A tyrosine on a short helix of Aeropyrum riboflavin kinase lay in the middle of the site studied here, with a histidine and a phenylalanine on one side and a patch of valine, proline and leucine side chains on the other. The starting design, a 71-residue minibinder, met this surface with its first and third helices, a loop, and a short fourth helix with a tail.

Target sequence: MDCGVFEGTVFSGLGHGSFYVSIYARNLRRALGYTPYPGTLNLRVGDAAERLAGCIERARGVRIEPPPIPGERLASVLAFPVEIEGGVRGHIVRPEITVYKGDVVEIVADVYLRDVLKISDGDKVRFRLLDP

Starting binder: SEEEEDDLFNTVAMKVFKEVKRKGASKEEIKKIVEKYLKKYGAPKSVKKRVRKLFAGMNANPPSVLDDLEQ

Predicted structure:
């Protein structure tokens, strides 16, 4: 099955993505080759959620181990390379333990994606998986 | 070292984040929680700056797909 192009609607996260990207940043850099901007582009894919989950299940994602924090149990992250309209590259990031859950996608990159893409809440953004 | 500062940043940031979520903290309360943990852990200036910046724009109860990273 061809994964094709996905379309998501931009919405605002409330800082939790920024927190997790920040504490995983060292391991993300080691695995992905860039220091991520401390934040995520949040997209709601709606009805495409099942198709996305199937594609992610088949994809060869990159595993990022959690940072060692005493007293904390953290999951690994799976990262999936994407290209966003306009040719900007980044990664979908999801917890390994819940990688198929929901219709929300969070994307990290080495730039502030909202600024680079000139997008705001409610805008539609297309993307595709690079390594399905 | 950079790794030692990252370890301390991660520890302090996690403590702050958990308390912020547990309390449903307001923006003013988040500032107080940040300063409490920075003092508790004797954070150096570089770590203080990073932690303060991270929480400056945060709200207490947003859902994120990444919230499931915490087991």
């Amino acid at each position: 099955m061809d994964c094709g192009v996905f379309e998501g609607t931009v919405f605002s996260g409330l800082g939790h993505g920024s927190f997790y990207v920040s504490i995983y940043a060292r391991n993300l850099r080691r695995a992905l080759g860039y220091t991520p901007y401390p934040g995520t582009l949040n997209l709601r894919v709606g009805d495409a959620a099942e198709r996305l989950a199937g594609c992610i299940e088949r994809a060869r994602g990159v595993r990022i181990e959690p940072p060692p924090i005493p007293g904390e149990r953290l999951a690994s992250v799976l990262a999936f390379p994407v290209e966003i309209e306009g040719g900007v590259r980044g990664h979908i990031v999801r917890p390994e333990i819940t990688v198929y859950k929901g219709d929300v996608v969070e994307i990290v990159a080495d730039v502030y994606l909202r600024d680079v893409l000139k997008i705001s809440d409610g805008d539609k953004v297309r993307f595709r998986l690079l390594d399905p | 070292s950079e790794e030692e500062e990252d370890d301390l940043f991660n520890t302090v940031a996690m403590k702050v984040f958990k308390e912020v979520k547990r309390k449903g903290a307001s923006k003013e309360e988040i500032k107080k929680i940040v300063e409490k943990y920075l003092k508790k852990y004797g954070a150096p200036k570089s770590v203080k700056k990073r932690v303060r910046k991270l929480f400056a724009g945060m709200n207490a109860n947003p859902p994120s797909v990444l919230d499931d990273l915490e087991q």

None of these binders was made or assayed, so all structures and effects on binding are predictions. Each trial made substitutions in the reference, the best design up to that point, and was compared with it. Substituted residues are always the binder's, and the partners they touched are the target's.

Trial 1 made M58→F + P63→K in the loop after the third helix. M58 had rested against the target's G15, while P63 had no lasting partner. The pair came out ahead in the prediction and became the reference. F58 reached both G15 and H16, the binder's N59 gained a backbone hydrogen bond to H16, and K63 remained unengaged. Broader coverage of the histidine or a freer backbone could each have helped.

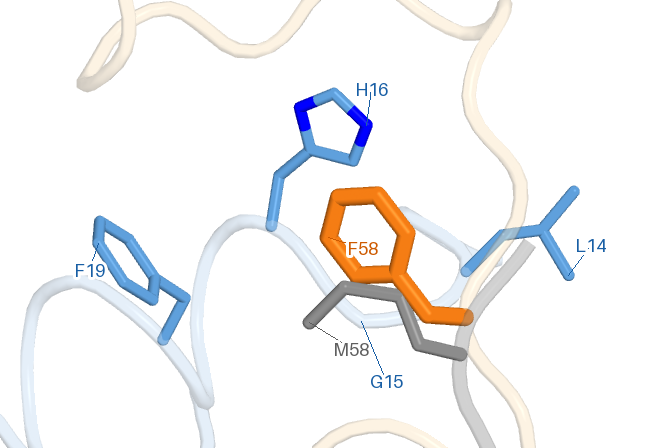
M58→F beside the target's L14, G15, H16 and F19, with the old side chain gray, the new one orange and target residues blue. These views use one predicted model apiece and draw its polar contacts as dashes; the discussion ignores those that don't recur across predictions.

Trial 2 combined F9→Y + F58→Y, adding hydroxyls to a first-helix ring that touched the target's S22 and a loop ring that covered G15 and H16. It underperformed badly in silico. The tyrosines hydrogen-bonded to S22 and H16 respectively, but the binder's N59 lost its backbone bonds to L14 and H16. The new bonds may have been poor payment for a disturbed loop.

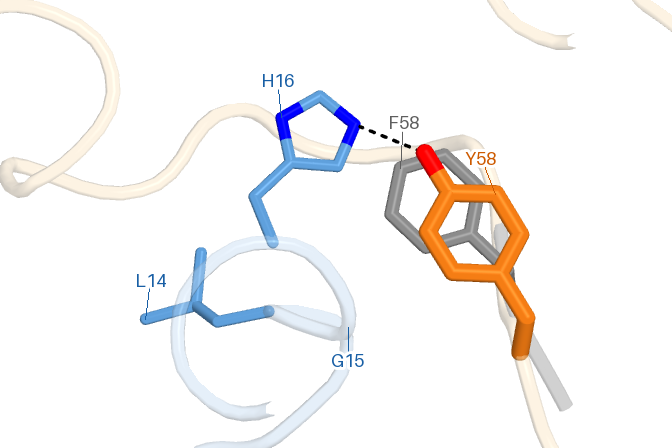
F58→Y with the target's L14, G15 and H16.

Trial 3 brought E2→D + M14→F to the first helix. E2 had only grazed the target's R26, whereas M14 lay among F19, E72 and L74. The prediction put this variant behind. D2 was just as marginal, and F14 kept the methionine's partners while adding I69. The contacts offered no clear explanation, though a rigid ring may fit here less well than a flexible chain.

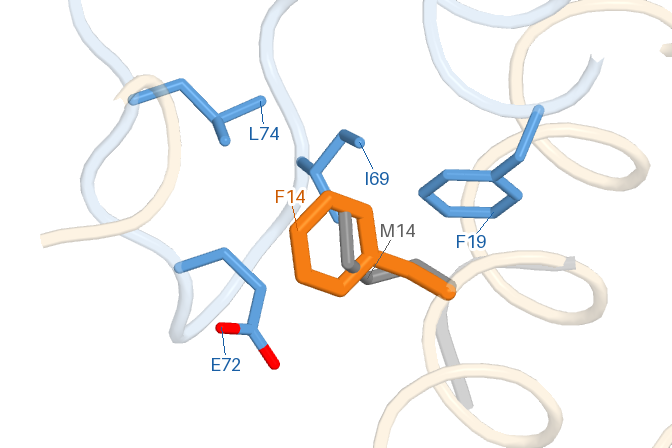
M14→F among the target's F19, I69, E72 and L74.

In trial 4, M14→Y + F58→N replaced the same methionine and the ring over the target's G15 and H16. This design came out behind in the prediction. Y14 touched the same residues as F14 had, but N58 merely brushed L14, and the binder's N59 lost its backbone bond to L14. Either the ring at 14 or the uncovered loop could have been responsible.

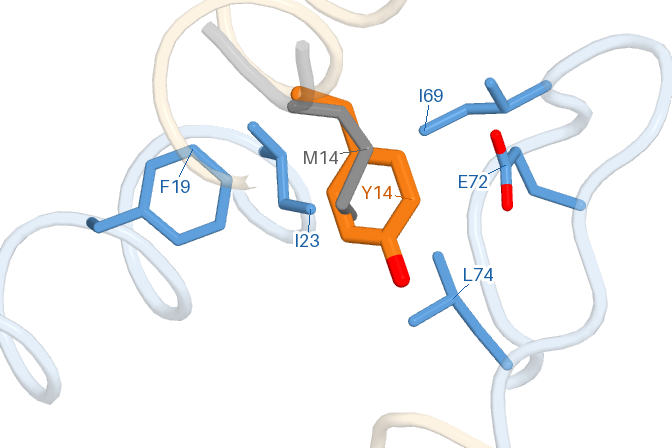
M14→Y with the target's F19, I23, I69, E72 and L74.

Trial 5 paired P62→S + L66→F. The loop proline had leaned on the target's L14, and the fourth-helix leucine sat among Y20, V93, R94 and E106. The result was level with the reference in silico, so the reference stayed. S62 hydrogen-bonded to H16 and the backbone of G13, while F66 gave up R94 and reached G17, T40 and P95. The hollow around position 66 seemed able to take a ring, although opposing effects might have cancelled.

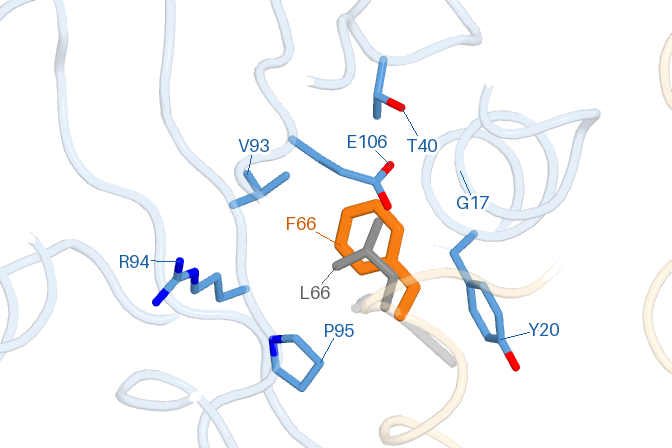
L66→F among the target's G17, Y20, T40, V93, R94, P95 and E106.

Trial 6 made the single substitution E70→I in the tail, where the glutamate had been close to the like charge of the target's E72. It outperformed the reference by a wide margin in silico and took its place. I70 settled against Y20 and L74, the binder's D67 gained a hydrogen bond to Y20, and its L66 regained contact with P95. One change probably did two jobs, removing a repulsion and covering a nonpolar patch.

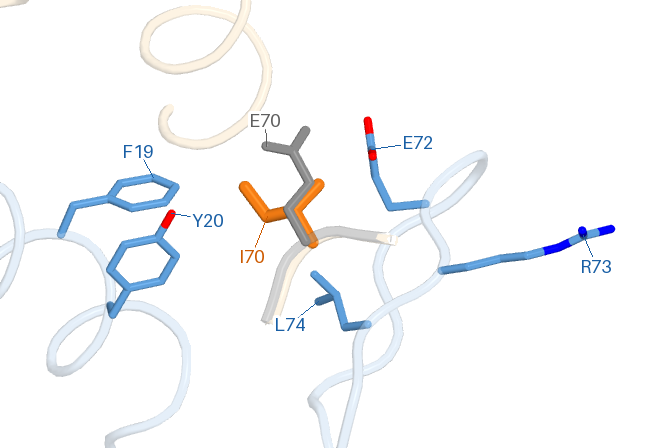
E70→I with the target's F19, Y20, E72, R73 and L74.

Trial 7 introduced N10→W, enlarging a first-helix residue that lay against the target's I23 and I69. The design fell far behind in the prediction. Tryptophan extended to R26, P67 and P68, but the binder's A13 lost F19 and its M14 lost I69. The bulky ring may have propped the helix away from the surface, showing how one residue can gain contacts at its neighbours' expense.

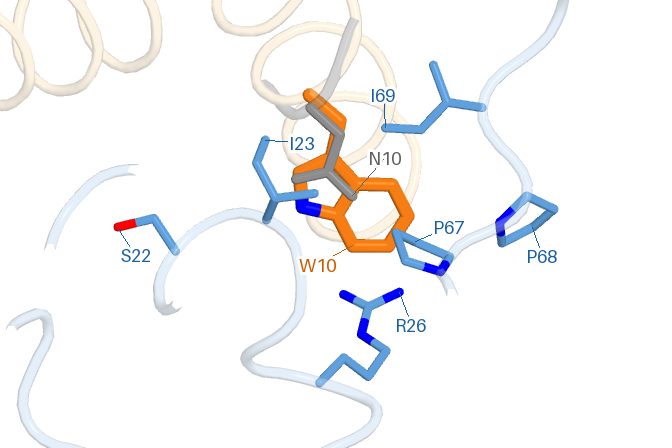
N10→W with the target's S22, I23, R26, P67, P68 and I69.

Trial 8 joined K18→H + S64→Y. The first-helix lysine had formed a salt bridge with the target's E72, and the loop serine a hydrogen bond with E106. In silico, the pair underperformed heavily. H18 held E72 by a hydrogen bond instead, while Y64 spread over G13, H16, G17 and E106 and bonded to T40 and N42. Likely costs were the lost charge pairing, the lost serine bond, or crowding by the ring.

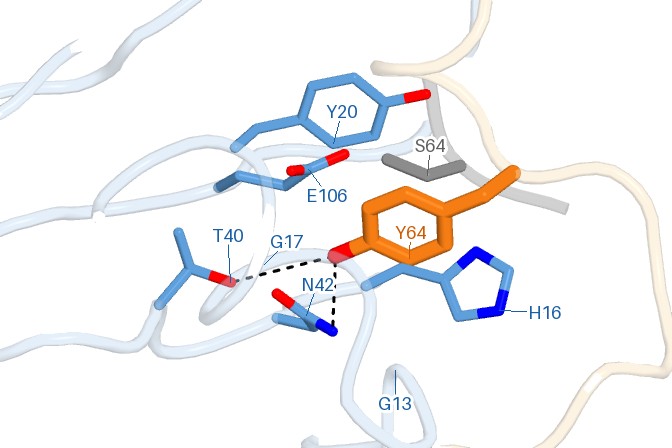
S64→Y with the target's G13, H16, G17, Y20, T40, N42 and E106.

Trial 9 placed V65→Y + Q71→Y on either side of the fourth helix's core. V65 had touched the target's V104 and E106; Q71 had touched R73 and I97, with a backbone bond to R73. The prediction showed no real difference, and the pair was dropped. Y65 left E106 and hydrogen-bonded to D103, while Y71 kept the backbone bond and met L74 and A75. These positions apparently had room to exchange one partner for another.

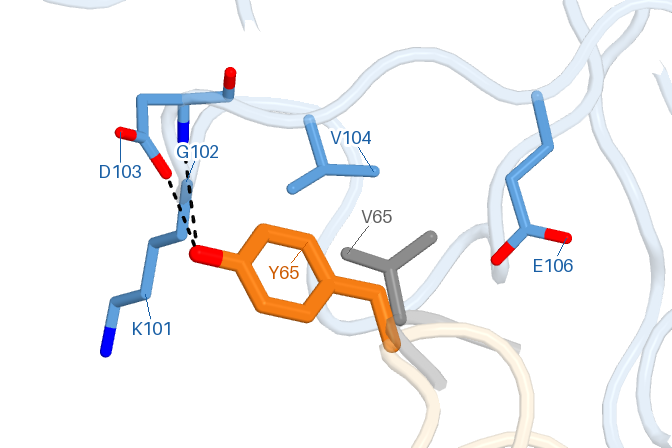
V65→Y with the target's K101, G102, D103, V104 and E106.

Trial 10 applied L66→S + D67→E to the fourth helix. L66 had nestled among the target's Y20, V93, R94, P95 and E106, and D67 had hydrogen-bonded to Y20. The variant came out far behind in the prediction. S66 made polar links to Y20 and E106 but none of the leucine's nonpolar contacts, and E67 found no stable partner. An emptied hollow was a plausible cause, perhaps compounded by the longer acid missing Y20.

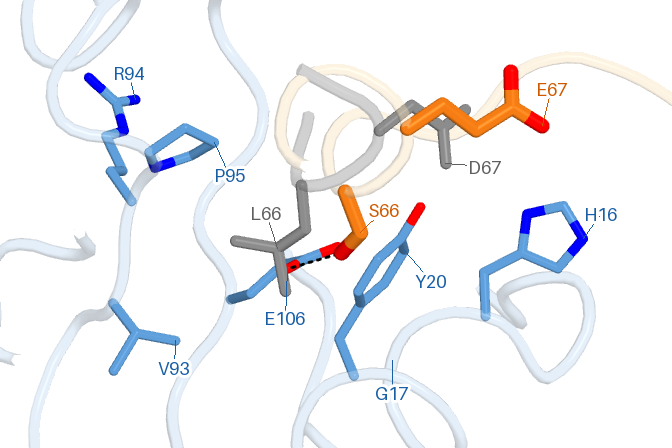
L66→S + D67→E with the target's H16, G17, Y20, V93, R94, P95 and E106.

Trial 11 made L54→W + D68→A. The third-helix leucine had met the target's S18 and F19, and the fourth-helix aspartate P95 and T98. Together they underperformed severely in silico. W54 added a hydrogen bond to S22, yet the binder's F9, A13 and F58 lost S22, F19 and G15, respectively. This suggested a wedge effect, though A68 also let go of T98 and may have shared the blame.

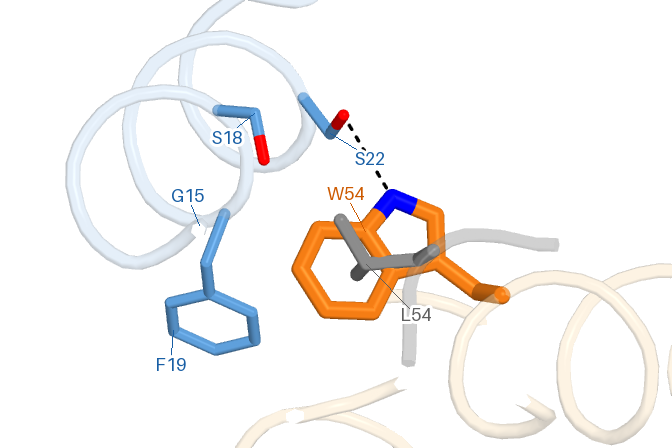
L54→W with the target's G15, S18, F19 and S22.

Trial 12 reversed a charge with K45→E, at a third-helix position with no persistent target contact. The prediction was essentially unchanged, as was the reference. E45 also touched nothing on the target, and was presumably too remote for its charge to matter.

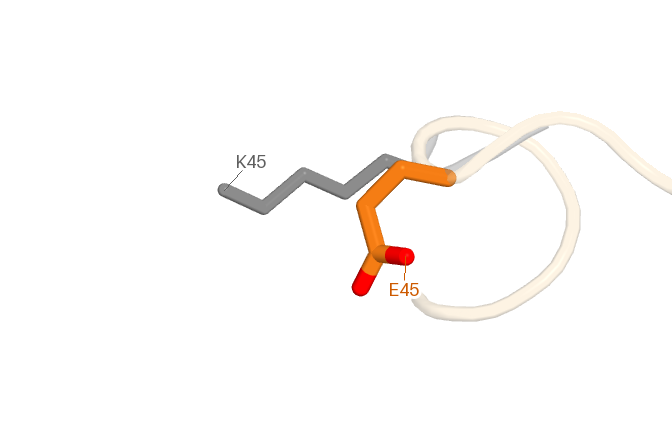
K45→E, with no target residue near enough to be drawn.

Trial 13 used G57→M + F58→H where the third helix ran into the loop. G57 had skimmed the target's L14, and F58 covered G15 and H16. This pair trailed the reference in the prediction. M57 gained no firmer hold, while H58 kept both partners and bonded to the backbone of G15. The contacts did not account for the setback; burying a more polar ring or replacing the helix-ending glycine may have carried a cost.

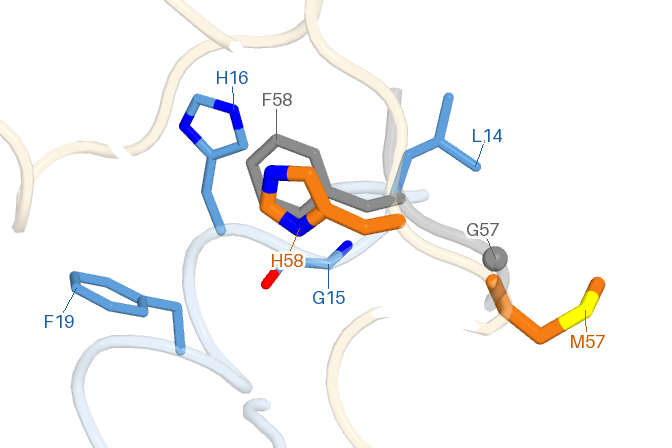
G57→M + F58→H with the target's L14, G15, H16 and F19.

Trial 14 combined F58→L + L69→K. Besides the ring over G15 and H16, this replaced a fourth-helix leucine enclosed by the target's Y20, Y24, A75, V77 and P95. The design underperformed greatly in silico. L58 preserved the ring's partners, but K69 retained only A75 and P95 and lost the backbone bond to A75, while the binder's L66 slipped from V93 and R94. A charge in a hydrophobic pocket was the likelier culprit, although it was not tested alone.

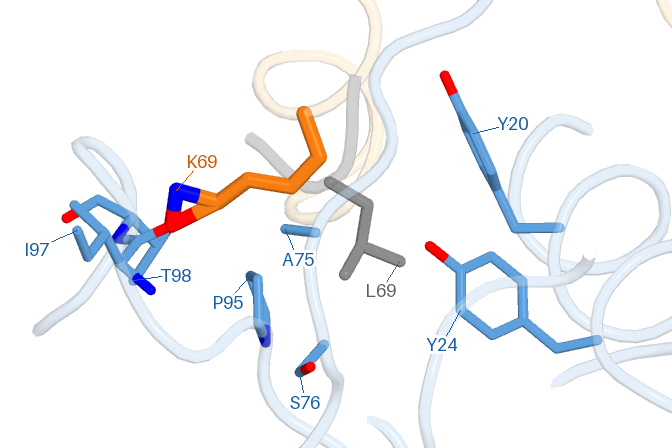
L69→K with the target's Y20, Y24, A75, S76, P95, I97 and T98.

Trial 15 exchanged one isomer for another, L66→I, amid the target's Y20, V93, R94, P95 and E106. It finished far behind in the prediction. I66 touched only Y20, and the binder's S64 lost its bond to E106. Isoleucine branches next to the backbone, whereas leucine and phenylalanine branch one carbon farther out. The hollow therefore seemed to require reach and shape as well as hydrophobicity.

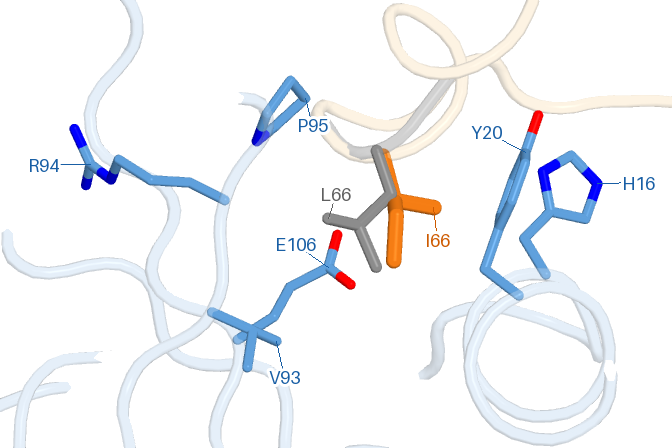
L66→I with the target's H16, Y20, V93, R94, P95 and E106.

Trial 16 made D6→Y in the first helix, where the aspartate had formed a salt bridge with the target's R26. It roughly tied with the reference in silico and was not kept. Y6 lay against R26 and hydrogen-bonded to the backbone of I23, A25 and R26. The binder's E3 took over the salt bridge, which may have offset the loss.

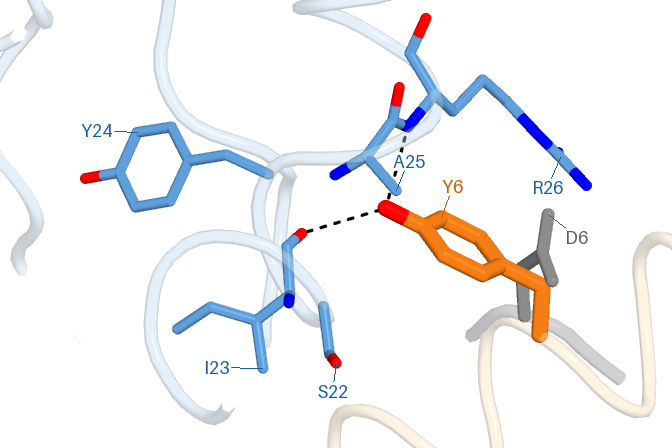
D6→Y with the target's S22, I23, Y24, A25 and R26.

Trial 17 made F58→M + P62→G in the loop. F58 had covered the target's G15 and H16, and P62 had touched L14 and H16, bonding to the latter through its backbone. The pair outperformed the reference in silico and replaced it. M58 kept both partners, G62 kept the backbone bond, and the binder's K63 gained a backbone-to-backbone bond with G13. Glycine may have let the loop settle closer, though its effect was not separated from methionine's.

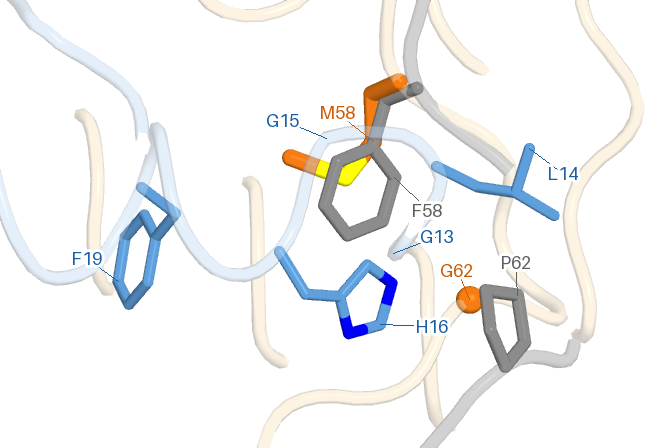
F58→M + P62→G with the target's G13, L14, G15, H16 and F19.

That design was the best overall, far ahead of the start in the prediction and with a confidently modelled interface. Position 58 had returned to methionine, leaving P62→G + P63→K + E70→I as the net change.

Final binder: SEEEEDDLFNTVAMKVFKEVKRKGASKEEIKKIVEKYLKKYGAPKSVKKRVRKLFAGMNANGKSVLDDLIQ

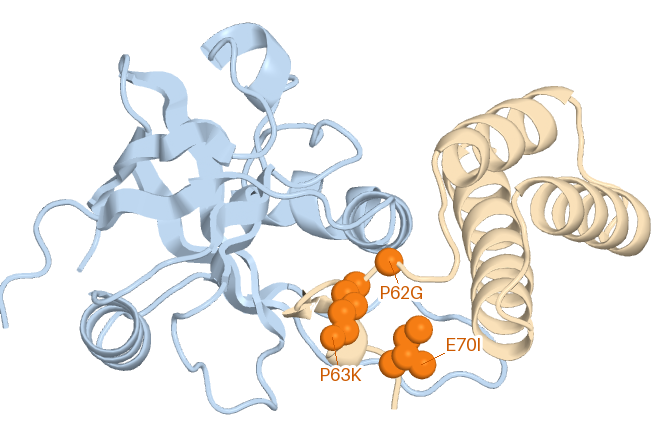
The final complex, with the target pale blue, the binder pale orange and side chains that differ from the start shown as orange spheres.

For this target, the predictions favored hydrophobic side chains of the right shape around its Y20: leucine at binder position 66, reaching V93 and P95; leucine at 69, beside Y24 and V77; and isoleucine at 70, against L74. The best model supplemented these with hydrogen bonds from the binder's D67 to Y20 and S64 to E106, and a salt bridge from K18 to E72. The target's F19 was covered by the binder's A13, M14, F17 and L54. Along the target's G13 to H16, the preferred designs had a nonpolar residue at 58 and a loop that offered backbone hydrogen bonds, with glycine at 62 in the best of them.

The clearest things to avoid, on predicted grounds, were an acid at 70 near the target's E72, isoleucine at 66 and tryptophan at 10. Paired substitutions also cast doubt on serine at 66, a charge at 69, polar residues at 58 and large rings at 14, 54 or 64. Positions 6, 45, 65 and 71 appeared tolerant. Extra contacts repeatedly failed to help when they came at the expense of those already holding the binder in place.